# Designing a nanobody against a BFN domain-containing protein

Target, a BFN domain-containing protein from unclassified Betaproteobacteria: MQEVRVRLTDLGPVVLLIAEGRAIPIFVDATVASSIQGALTGEKTERPMSHDLMHSILQSFGGRVVQAVITLKGATFHAALTVAFSDQVKVFDSRSSDSIALAIHSKAPIIVGRDLLESAGTPLPKSGVRM

Starting nanobody: QVQLVESGGGLVQAGGSLRLSCAASGFTRRIILAAWYRQAPGKEREWVAAIDIFFGEVRYADSVKGRFTISRDNAKNTVYLQMNSLKPEDTAVYYCNVMFAQGDGGDELYWGQGTQVTVSA

Predicted structure:
């Protein structure tokens, strides 16, 4: 089970991917943070944002996001975005932030391997759980 | 290029103290998460302690709570683990683990090479 939260820090917004009592922090820019938060709440903007437009384009060709898998390439977080349409399956390398946003907009699963969760996931604080 | 260098390990008698250091060099970005892990021979690596900028709390494994203190010095880009009241069960290779933000979802995760801590009875 995964939960996604958006928090503000003094370094900027962070997306927290939460699973099994651990959080993986992914720092994103304000536009991506707004896109993710809007998708989580269902709040719409006056005009579609970039991820809204990407989602609409994909759907117009009969495609759908299947999953986003968060990975490390070297030291850097990346994502593999799986898209299906017309009985084809394609996998795209992407920034983790973009794949997370698209997965949330599409209500598709965000997947983190156990090894990554253990190495990059930090245990939740007890006070943070109580909030 | 970021490099993490652990130091401060060694041989100590039970009840003694050691201070581990993890110095990060070759980077211009702020540490968002630092952690210590340890691995004893024949065992899986286990999390020991963490400090971050998004929860605002330090955290410890139950086995070390009250005995170990994690801290950091941002000016020196250095993370510390003060280990007091050491027990033979604390014998392990200790690794630091540091994450830097990129702001574009490309956070970077680095591991140190490890420093041996041996606690004799």
């Amino acid at each position: 089970m995964q939960e996604v939260r958006v928090r503000l820090t003094d370094l900027g917004p962070v997306v927290l991917l939460i699973a099994e009592g651990r959080a993986i922090p992914i720092f994103v820019d304000a536009t991506v943070a707004s896109s993710i938060q809007g998708a989580l709440t269902g709040e719409k903007t006056e005009r579609p944002m970039s991820h809204d437009l990407m989602h609409s384009i994909l759907q117009s060709f009969g495609g759908r996001v299947v999953q986003a898998v968060i990975t490390l390439k070297g030291a850097t977080f990346h994502a593999a975005l799986t898209v299906a349409f017309s009985d084809q399956v394609k996998v795209f390398d992407s920034r983790s932030s973009d794949s997370i946003a698209l997965a949330i907009h599409s209500k598709a699963p965000i997947i983190v391997g156990r090894d990554l969760l253990e190495s990059a996931g930090t245990p939740l604080p007890k006070s943070g759980v109580r909030m | 290029q970021v490099q993490l260098v652990e130091s401060g390990g060694g041989l100590v008698q039970a009840g003694g103290s050691l201070r581990l250091s993890c110095a990060a060099s070759g980077f211009t970005r702020r540490i968002i998460l630092a952690a210590w892990y340890r691995q004893a021979p024949g065992k899986e690596r286990e999390w020991v302690a963490a400090i971050d900028i998004f929860f605002g709390e330090v955290r410890y494994a139950d086995s070390v709570k009250g005995r170990f203190t994690i801290s950091r010095d941002n000016a020196k880009n250095t993370v510390y683990l003060q280990m007091n009241s050491l027990k033979p069960e604390d014998t392990a290779v200790y690794y630091c683990n540091v994450m830097f933000a990129q702001g574009d979802g490309g956070d970077e995760l680095y591991w140190g090479q490890g420093t041996q801590v041996t606690v004799s009875a």

The target's site combines nonpolar strand residues, including Leu16, Pro25, Phe27, Leu72 and Phe77, with a helical stretch at Glu118 to Ala120 and the loop that follows. Numbering is sequential along each chain, not by an antibody scheme. Every binding verdict and structure here comes from prediction rather than measurement.

Each round makes one or more substitutions in the running best nanobody and is judged against it.

## Round 1: L109F

Is the L109F variant predicted to be a weaker or stronger partner for the target?

Result: Much weaker, it appears, so Leu109 stays. In CDR3, phenylalanine keeps leucine's contacts with target Leu72, Ser119 and Ala120, but binder Gly103 and Asp104 lose hydrogen bonds. The larger ring may displace the rest of the loop.

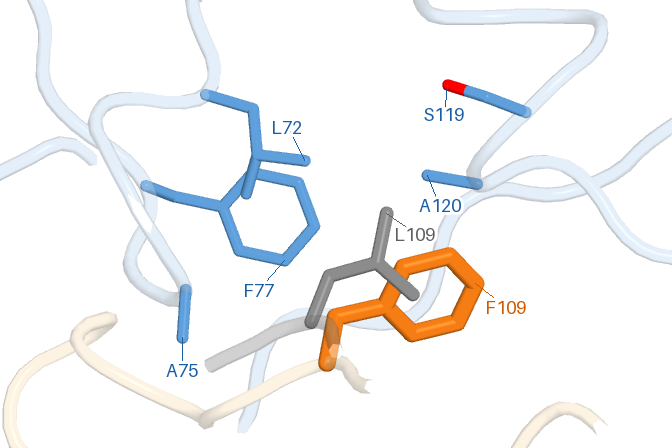
L109F beside target Leu72, Phe77 and Ser119, with the old side chain gray, the new one orange and target residues blue. Each close-up shows one of several predicted models, with close polar atoms joined by dashes; the text counts only contacts that most of the models share.

## Round 2: F55L and D107Q

How would you characterise the modelled outcome of F55L with D107Q?

Result: Essentially unchanged binding is predicted, and neither is kept. In CDR2, Leu55 retains target Leu124 and Pro125 but loses Leu16 and Ala23. In CDR3, Gln107 adds a hydrogen bond to the backbone of target Pro25. Gains and losses may cancel.

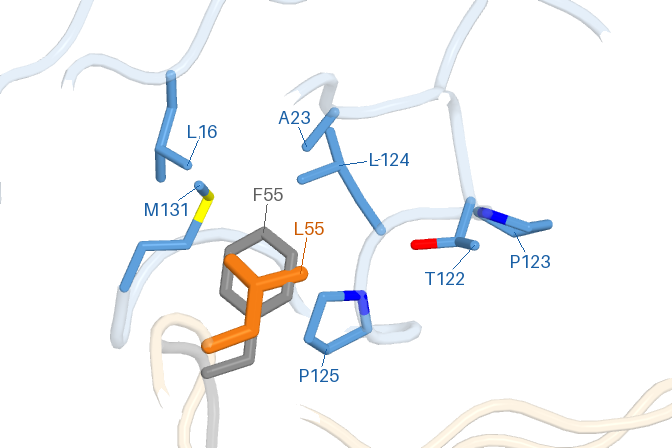
F55L with target Leu16, Ala23, Leu124 and Pro125.

## Round 3: G103Y

How does predicted affinity change with G103Y?

Result: Predicted affinity falls, so Gly103 stays. The CDR3 tyrosine preserves the backbone hydrogen bond with target Asp29 and also reaches target Leu11 and Phe27. These added contacts do not explain the decline.

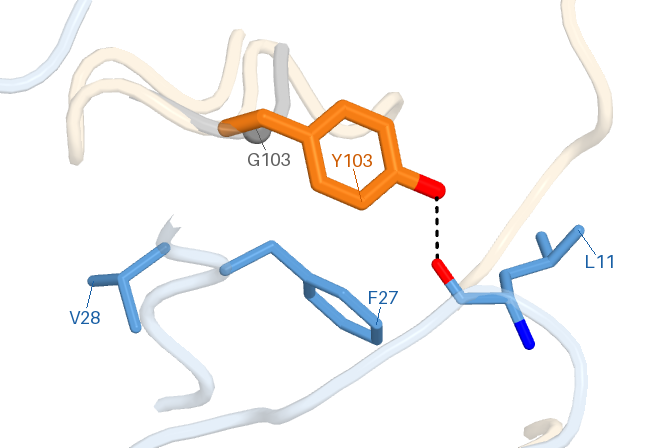
G103Y with target Leu11, Phe27 and Val28.

## Round 4: G106D and D107Q

True or false: G106D with D107Q strengthens predicted binding?

Result: True, predicted binding improves, and both enter the running best. Binder Gly106 only grazed the target, and Asp106 makes no lasting contact. Gln107 keeps aspartate's hydrogen bond to the backbone of target Phe27, adds one to Pro25, and trades a backbone bond with Phe77 for packing. An amide both donates and accepts hydrogen bonds, which may suit this strand, but neither substitution is tested alone.

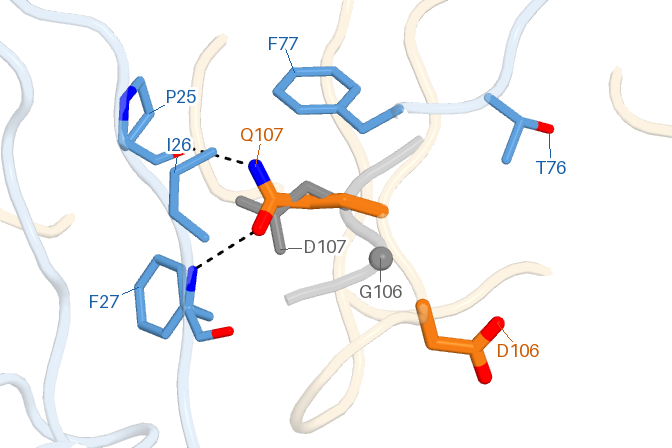
G106D and D107Q with target Pro25, Ile26, Phe27 and Phe77.

## Round 5: I53Q and G103K

Do I53Q and G103K make a weaker or stronger predicted partner?

Result: Far weaker, it appears, and both are dropped. In CDR2, Ile53 lies against target Leu11 and Phe27, whereas polar glutamine keeps only Leu11. Binder Lys103, like glycine, hardly meets the target, and binder Asp62 loses its salt bridge to target Lys126. Reduced nonpolar packing may contribute, though either substitution could be responsible.

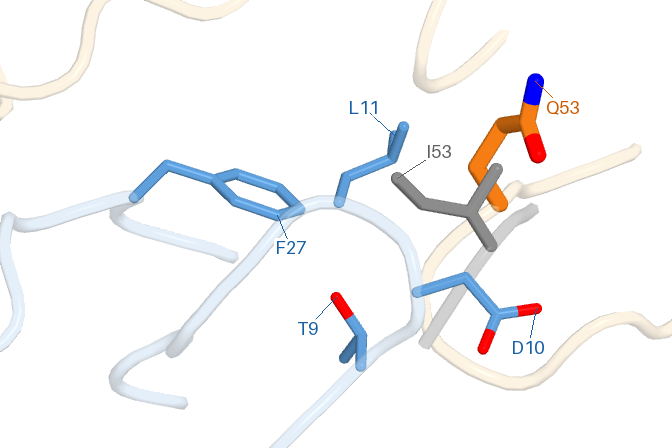
I53Q with target Thr9, Leu11 and Phe27.

## Round 6: L109V

What binding outcome is expected from L109V?

Result: Improved predicted binding, and Val109 joins the running best. Valine gives up target Ala120 but keeps Leu72, Ser119 and the backbone bond with Ala75. Binder Asn97 and Trp111 gain hydrogen bonds to target Ser119, and binder Tyr37 gains one to target Arg22. Together with L109F, this suggests that a smaller side chain lets its neighbours settle closer.

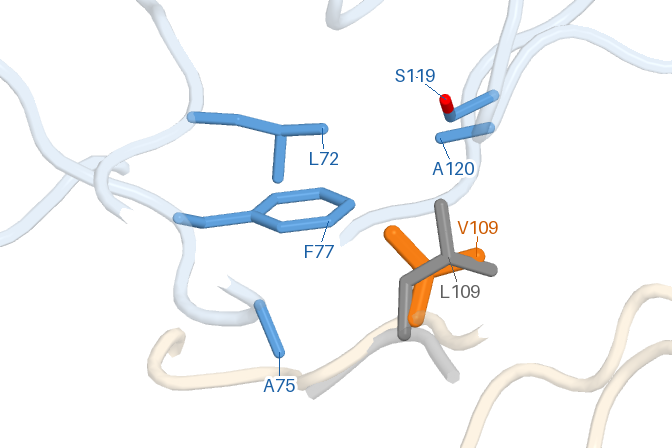
L109V with target Leu72, Ala75, Ser119 and Ala120.

## Round 7: R30I, L33T and F55I

What happens to predicted affinity with R30I, L33T and F55I?

Result: Predicted affinity falls sharply, and none is kept. In CDR1, Ile30 contacts target Leu11 as arginine did, but Thr33 loses leucine's packing against target Thr122. Ile55 surrenders phenylalanine's whole patch, including target Leu16, Leu124 and Pro125. Burying less nonpolar surface plausibly explains the combined loss.

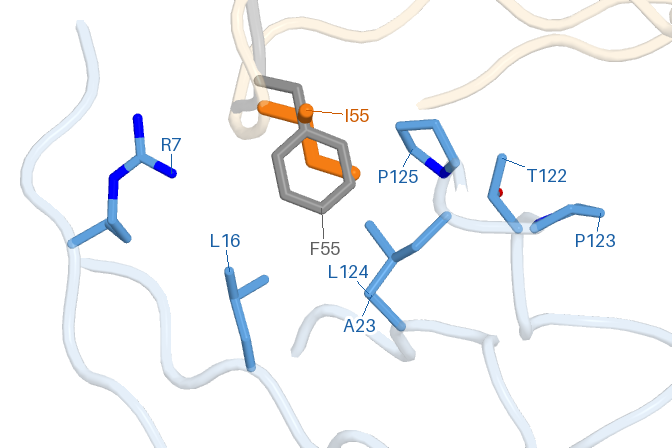
F55I with target Leu16, Ala23, Leu124 and Pro125.

## Round 8: A101V

True or false: A101V strengthens modelled binding?

Result: False; predicted binding is essentially unchanged, so Ala101 stays. This CDR3 alanine has no stable contact here, while valine reaches target Phe27. The extra nonpolar contact is tolerated without evident benefit.

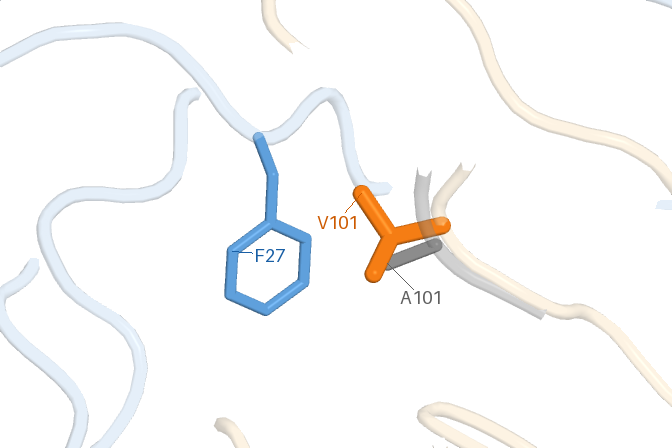
A101V with target Phe27.

## Round 9: M99Q

Is the M99Q variant expected to be a weaker or stronger partner?

Result: Apparently neither, so Met99 stays. In CDR3, glutamine keeps methionine's contacts with target Pro25 and Ala120, loses Phe77, and hydrogen-bonds to the Ala120 backbone. The polar gain may offset the packing loss.

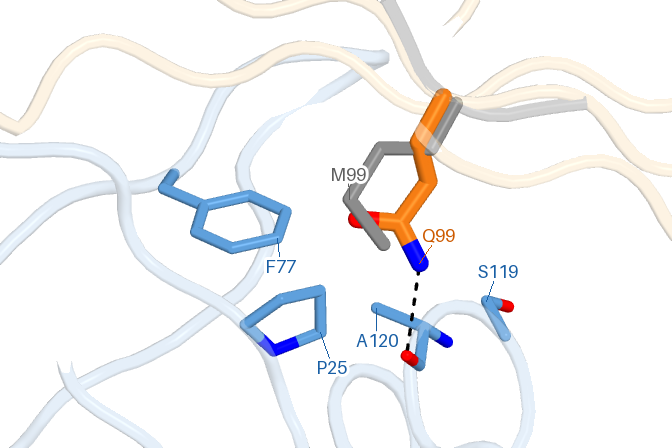
M99Q with target Pro25, Phe77 and Ala120.

## Round 10: D52L, F54Y and F55L

How would you characterise the computed outcome of D52L, F54Y and F55L?

Result: Improved predicted binding, and all three CDR2 substitutions carry forward. Leu52 rests on target Thr122, where aspartate had no stable partner. Tyr54 keeps target Leu16 and Pro25, leaves Thr122, and adds Leu11, Val14 and Phe27. Leu55 leaves phenylalanine's patch for target Arg7. The rearranged loop may cover the nonpolar strands better, but no single substitution can take the credit.

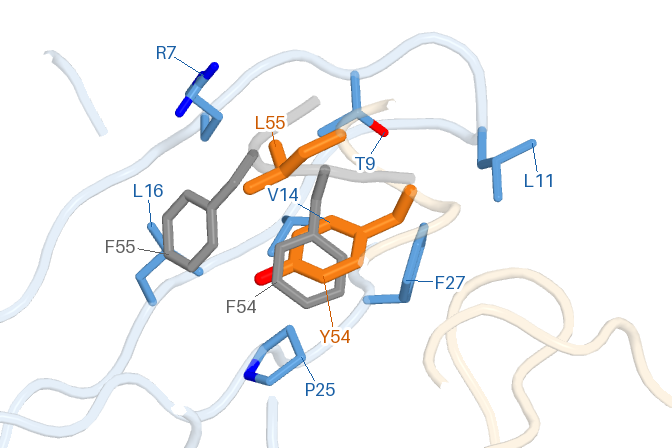
F54Y and F55L, with the old binder laid onto the new pose, beside target Arg7, Leu11, Val14 and Phe27.

## Round 11: G103R

How does predicted affinity respond to G103R?

Result: Predicted affinity holds steady, and Gly103 remains. Glycine skims target Phe27, while arginine finds no consistent partner. A large side chain can therefore fit at this CDR3 position, although it adds nothing evident.

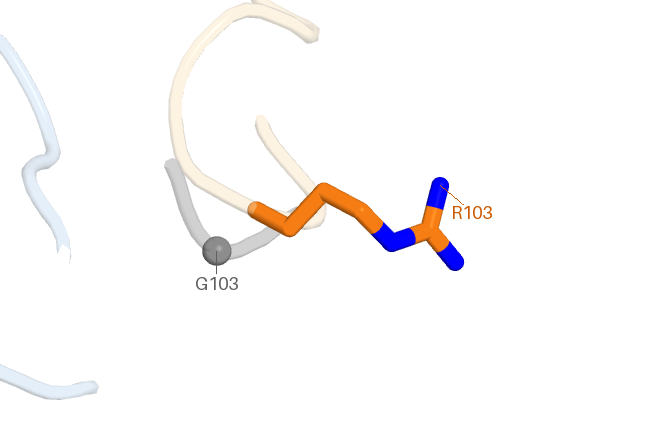
G103R, with no target residue near enough to draw.

## Round 12: R30K, M99Q and E108K

True or false: R30K, M99Q and E108K together strengthen predicted binding?

Result: False; predicted binding is about the same, and none is kept. Binder Lys30 loses target Leu11, and Gln99 exchanges target Pro25 and Phe77 for a hydrogen bond to the Ala120 backbone. In CDR3, Lys108 contacts target Ala75 and hydrogen-bonds to Thr76, both of which glutamate only brushed. These changes may balance out.

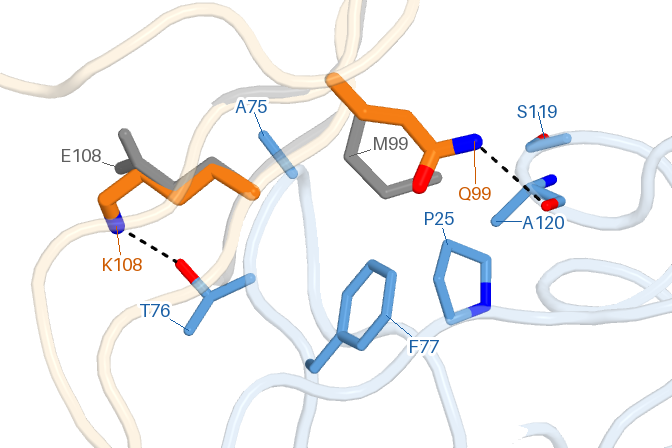
M99Q and E108K with target Pro25, Ala75, Thr76 and Ala120.

## Round 13: I32W and D104V

Do I32W and D104V give a weaker or stronger modelled partner?

Result: Weaker, by prediction, so both are dropped. In CDR1, Trp32 keeps target Phe27 and adds Leu11. In CDR3, Val104 still meets target Val28 and Asp29 but loses aspartate's salt bridge to Arg95 and hydrogen bonds to Ser97 and the Asp29 backbone. That loss may outweigh relief from the like charge of target Asp29, though the bulky tryptophan could also contribute.

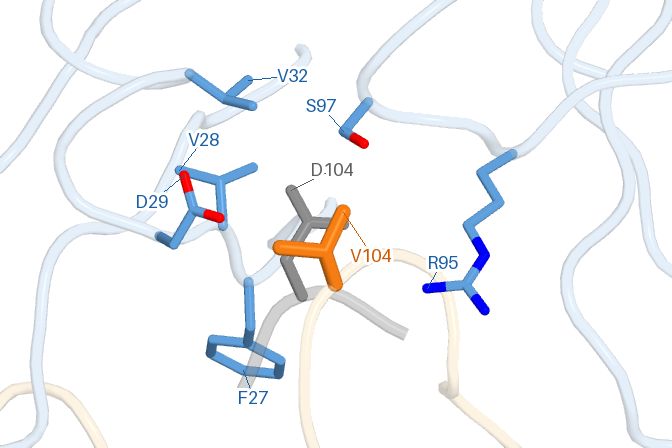
D104V with target Val28, Asp29, Arg95 and Ser97.

## Round 14: R30L, L33Q and L55H

What binding outcome is computed for R30L, L33Q and L55H?

Result: Impaired predicted binding, and the running best stands. Binder Leu30 retains target Leu11. Gln33 improves on leucine's glancing contact, lying against target Pro25 and hydrogen-bonding to Thr122 and the Ala120 backbone. His55 loses target Arg7. The new bonds may not repay that loss and the cost of removing water from a polar side chain.

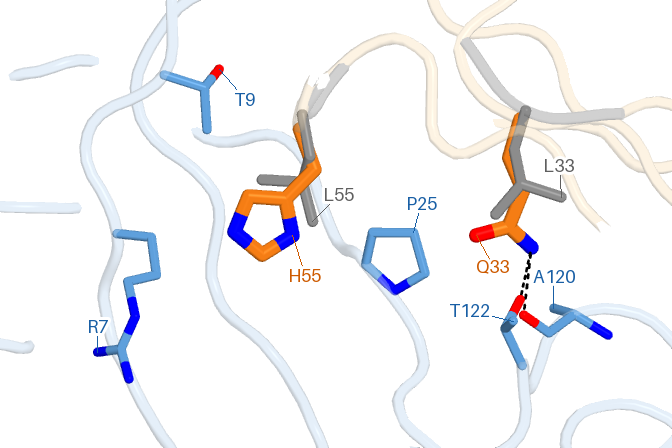
L33Q and L55H with target Arg7, Pro25, Ala120 and Thr122.

## Round 15: I53A, Y54F and R59S

What change in predicted affinity follows I53A, Y54F and R59S?

Result: Predicted affinity falls steeply, and none is kept. Binder Ala53, like isoleucine, only grazes target Leu11. Phe54 retains most of tyrosine's packing and gains a backbone bond to target Thr9, but loses Leu11. Ser59 loses arginine's hydrogen bond to the backbone of target Pro123 and its contact with Pro125. Shortening these side chains together probably loosens CDR2.

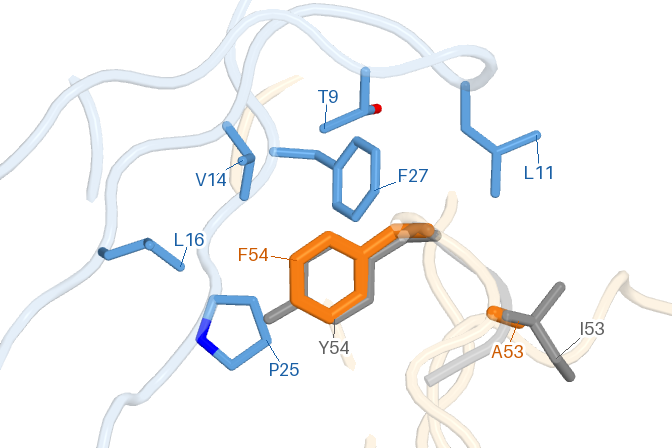
Y54F and I53A with target Thr9, Leu11, Val14 and Phe27.

## The resulting design

The overall best comes from round 10 and carries D52L, F54Y, F55L, G106D, D107Q and L109V. Its predicted binding is far better than the starting design's, and its interface is modelled with confidence.

Final sequence: QVQLVESGGGLVQAGGSLRLSCAASGFTRRIILAAWYRQAPGKEREWVAAILIYLGEVRYADSVKGRFTISRDNAKNTVYLQMNSLKPEDTAVYYCNVMFAQGDGDQEVYWGQGTQVTVSA

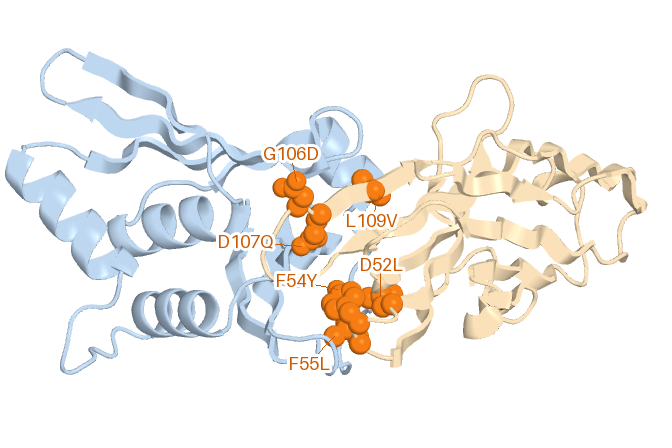
The whole final complex, with the target pale blue, the binder pale orange and side chains that differ from the start as orange spheres.

## What this target wants from a binder

In CDR3, the predictions favor a compact nonpolar side chain at binder position 109, beside target Leu72 and Ser119. This is the clearest lesson, since single substitutions place valine above leucine and phenylalanine far below it.

The other preferences rest on combined substitutions. The predictions favor Gln107, alongside Asp106, for hydrogen bonding to the target backbone at Pro25 and Phe27, and an acidic residue at binder position 104 facing target Arg95. In CDR2, they favor Tyr54 across the target's nonpolar strands, accompanied by Leu52, Ile53 and Leu55, with the long Arg59 reaching target Pro123 and Pro125.

They argue against an aromatic ring at binder position 109 or 103, and against combinations that put polar residues at 33, 53 or 55. Extra contacts alone, as with A101V and G103Y, do not ensure better predicted binding.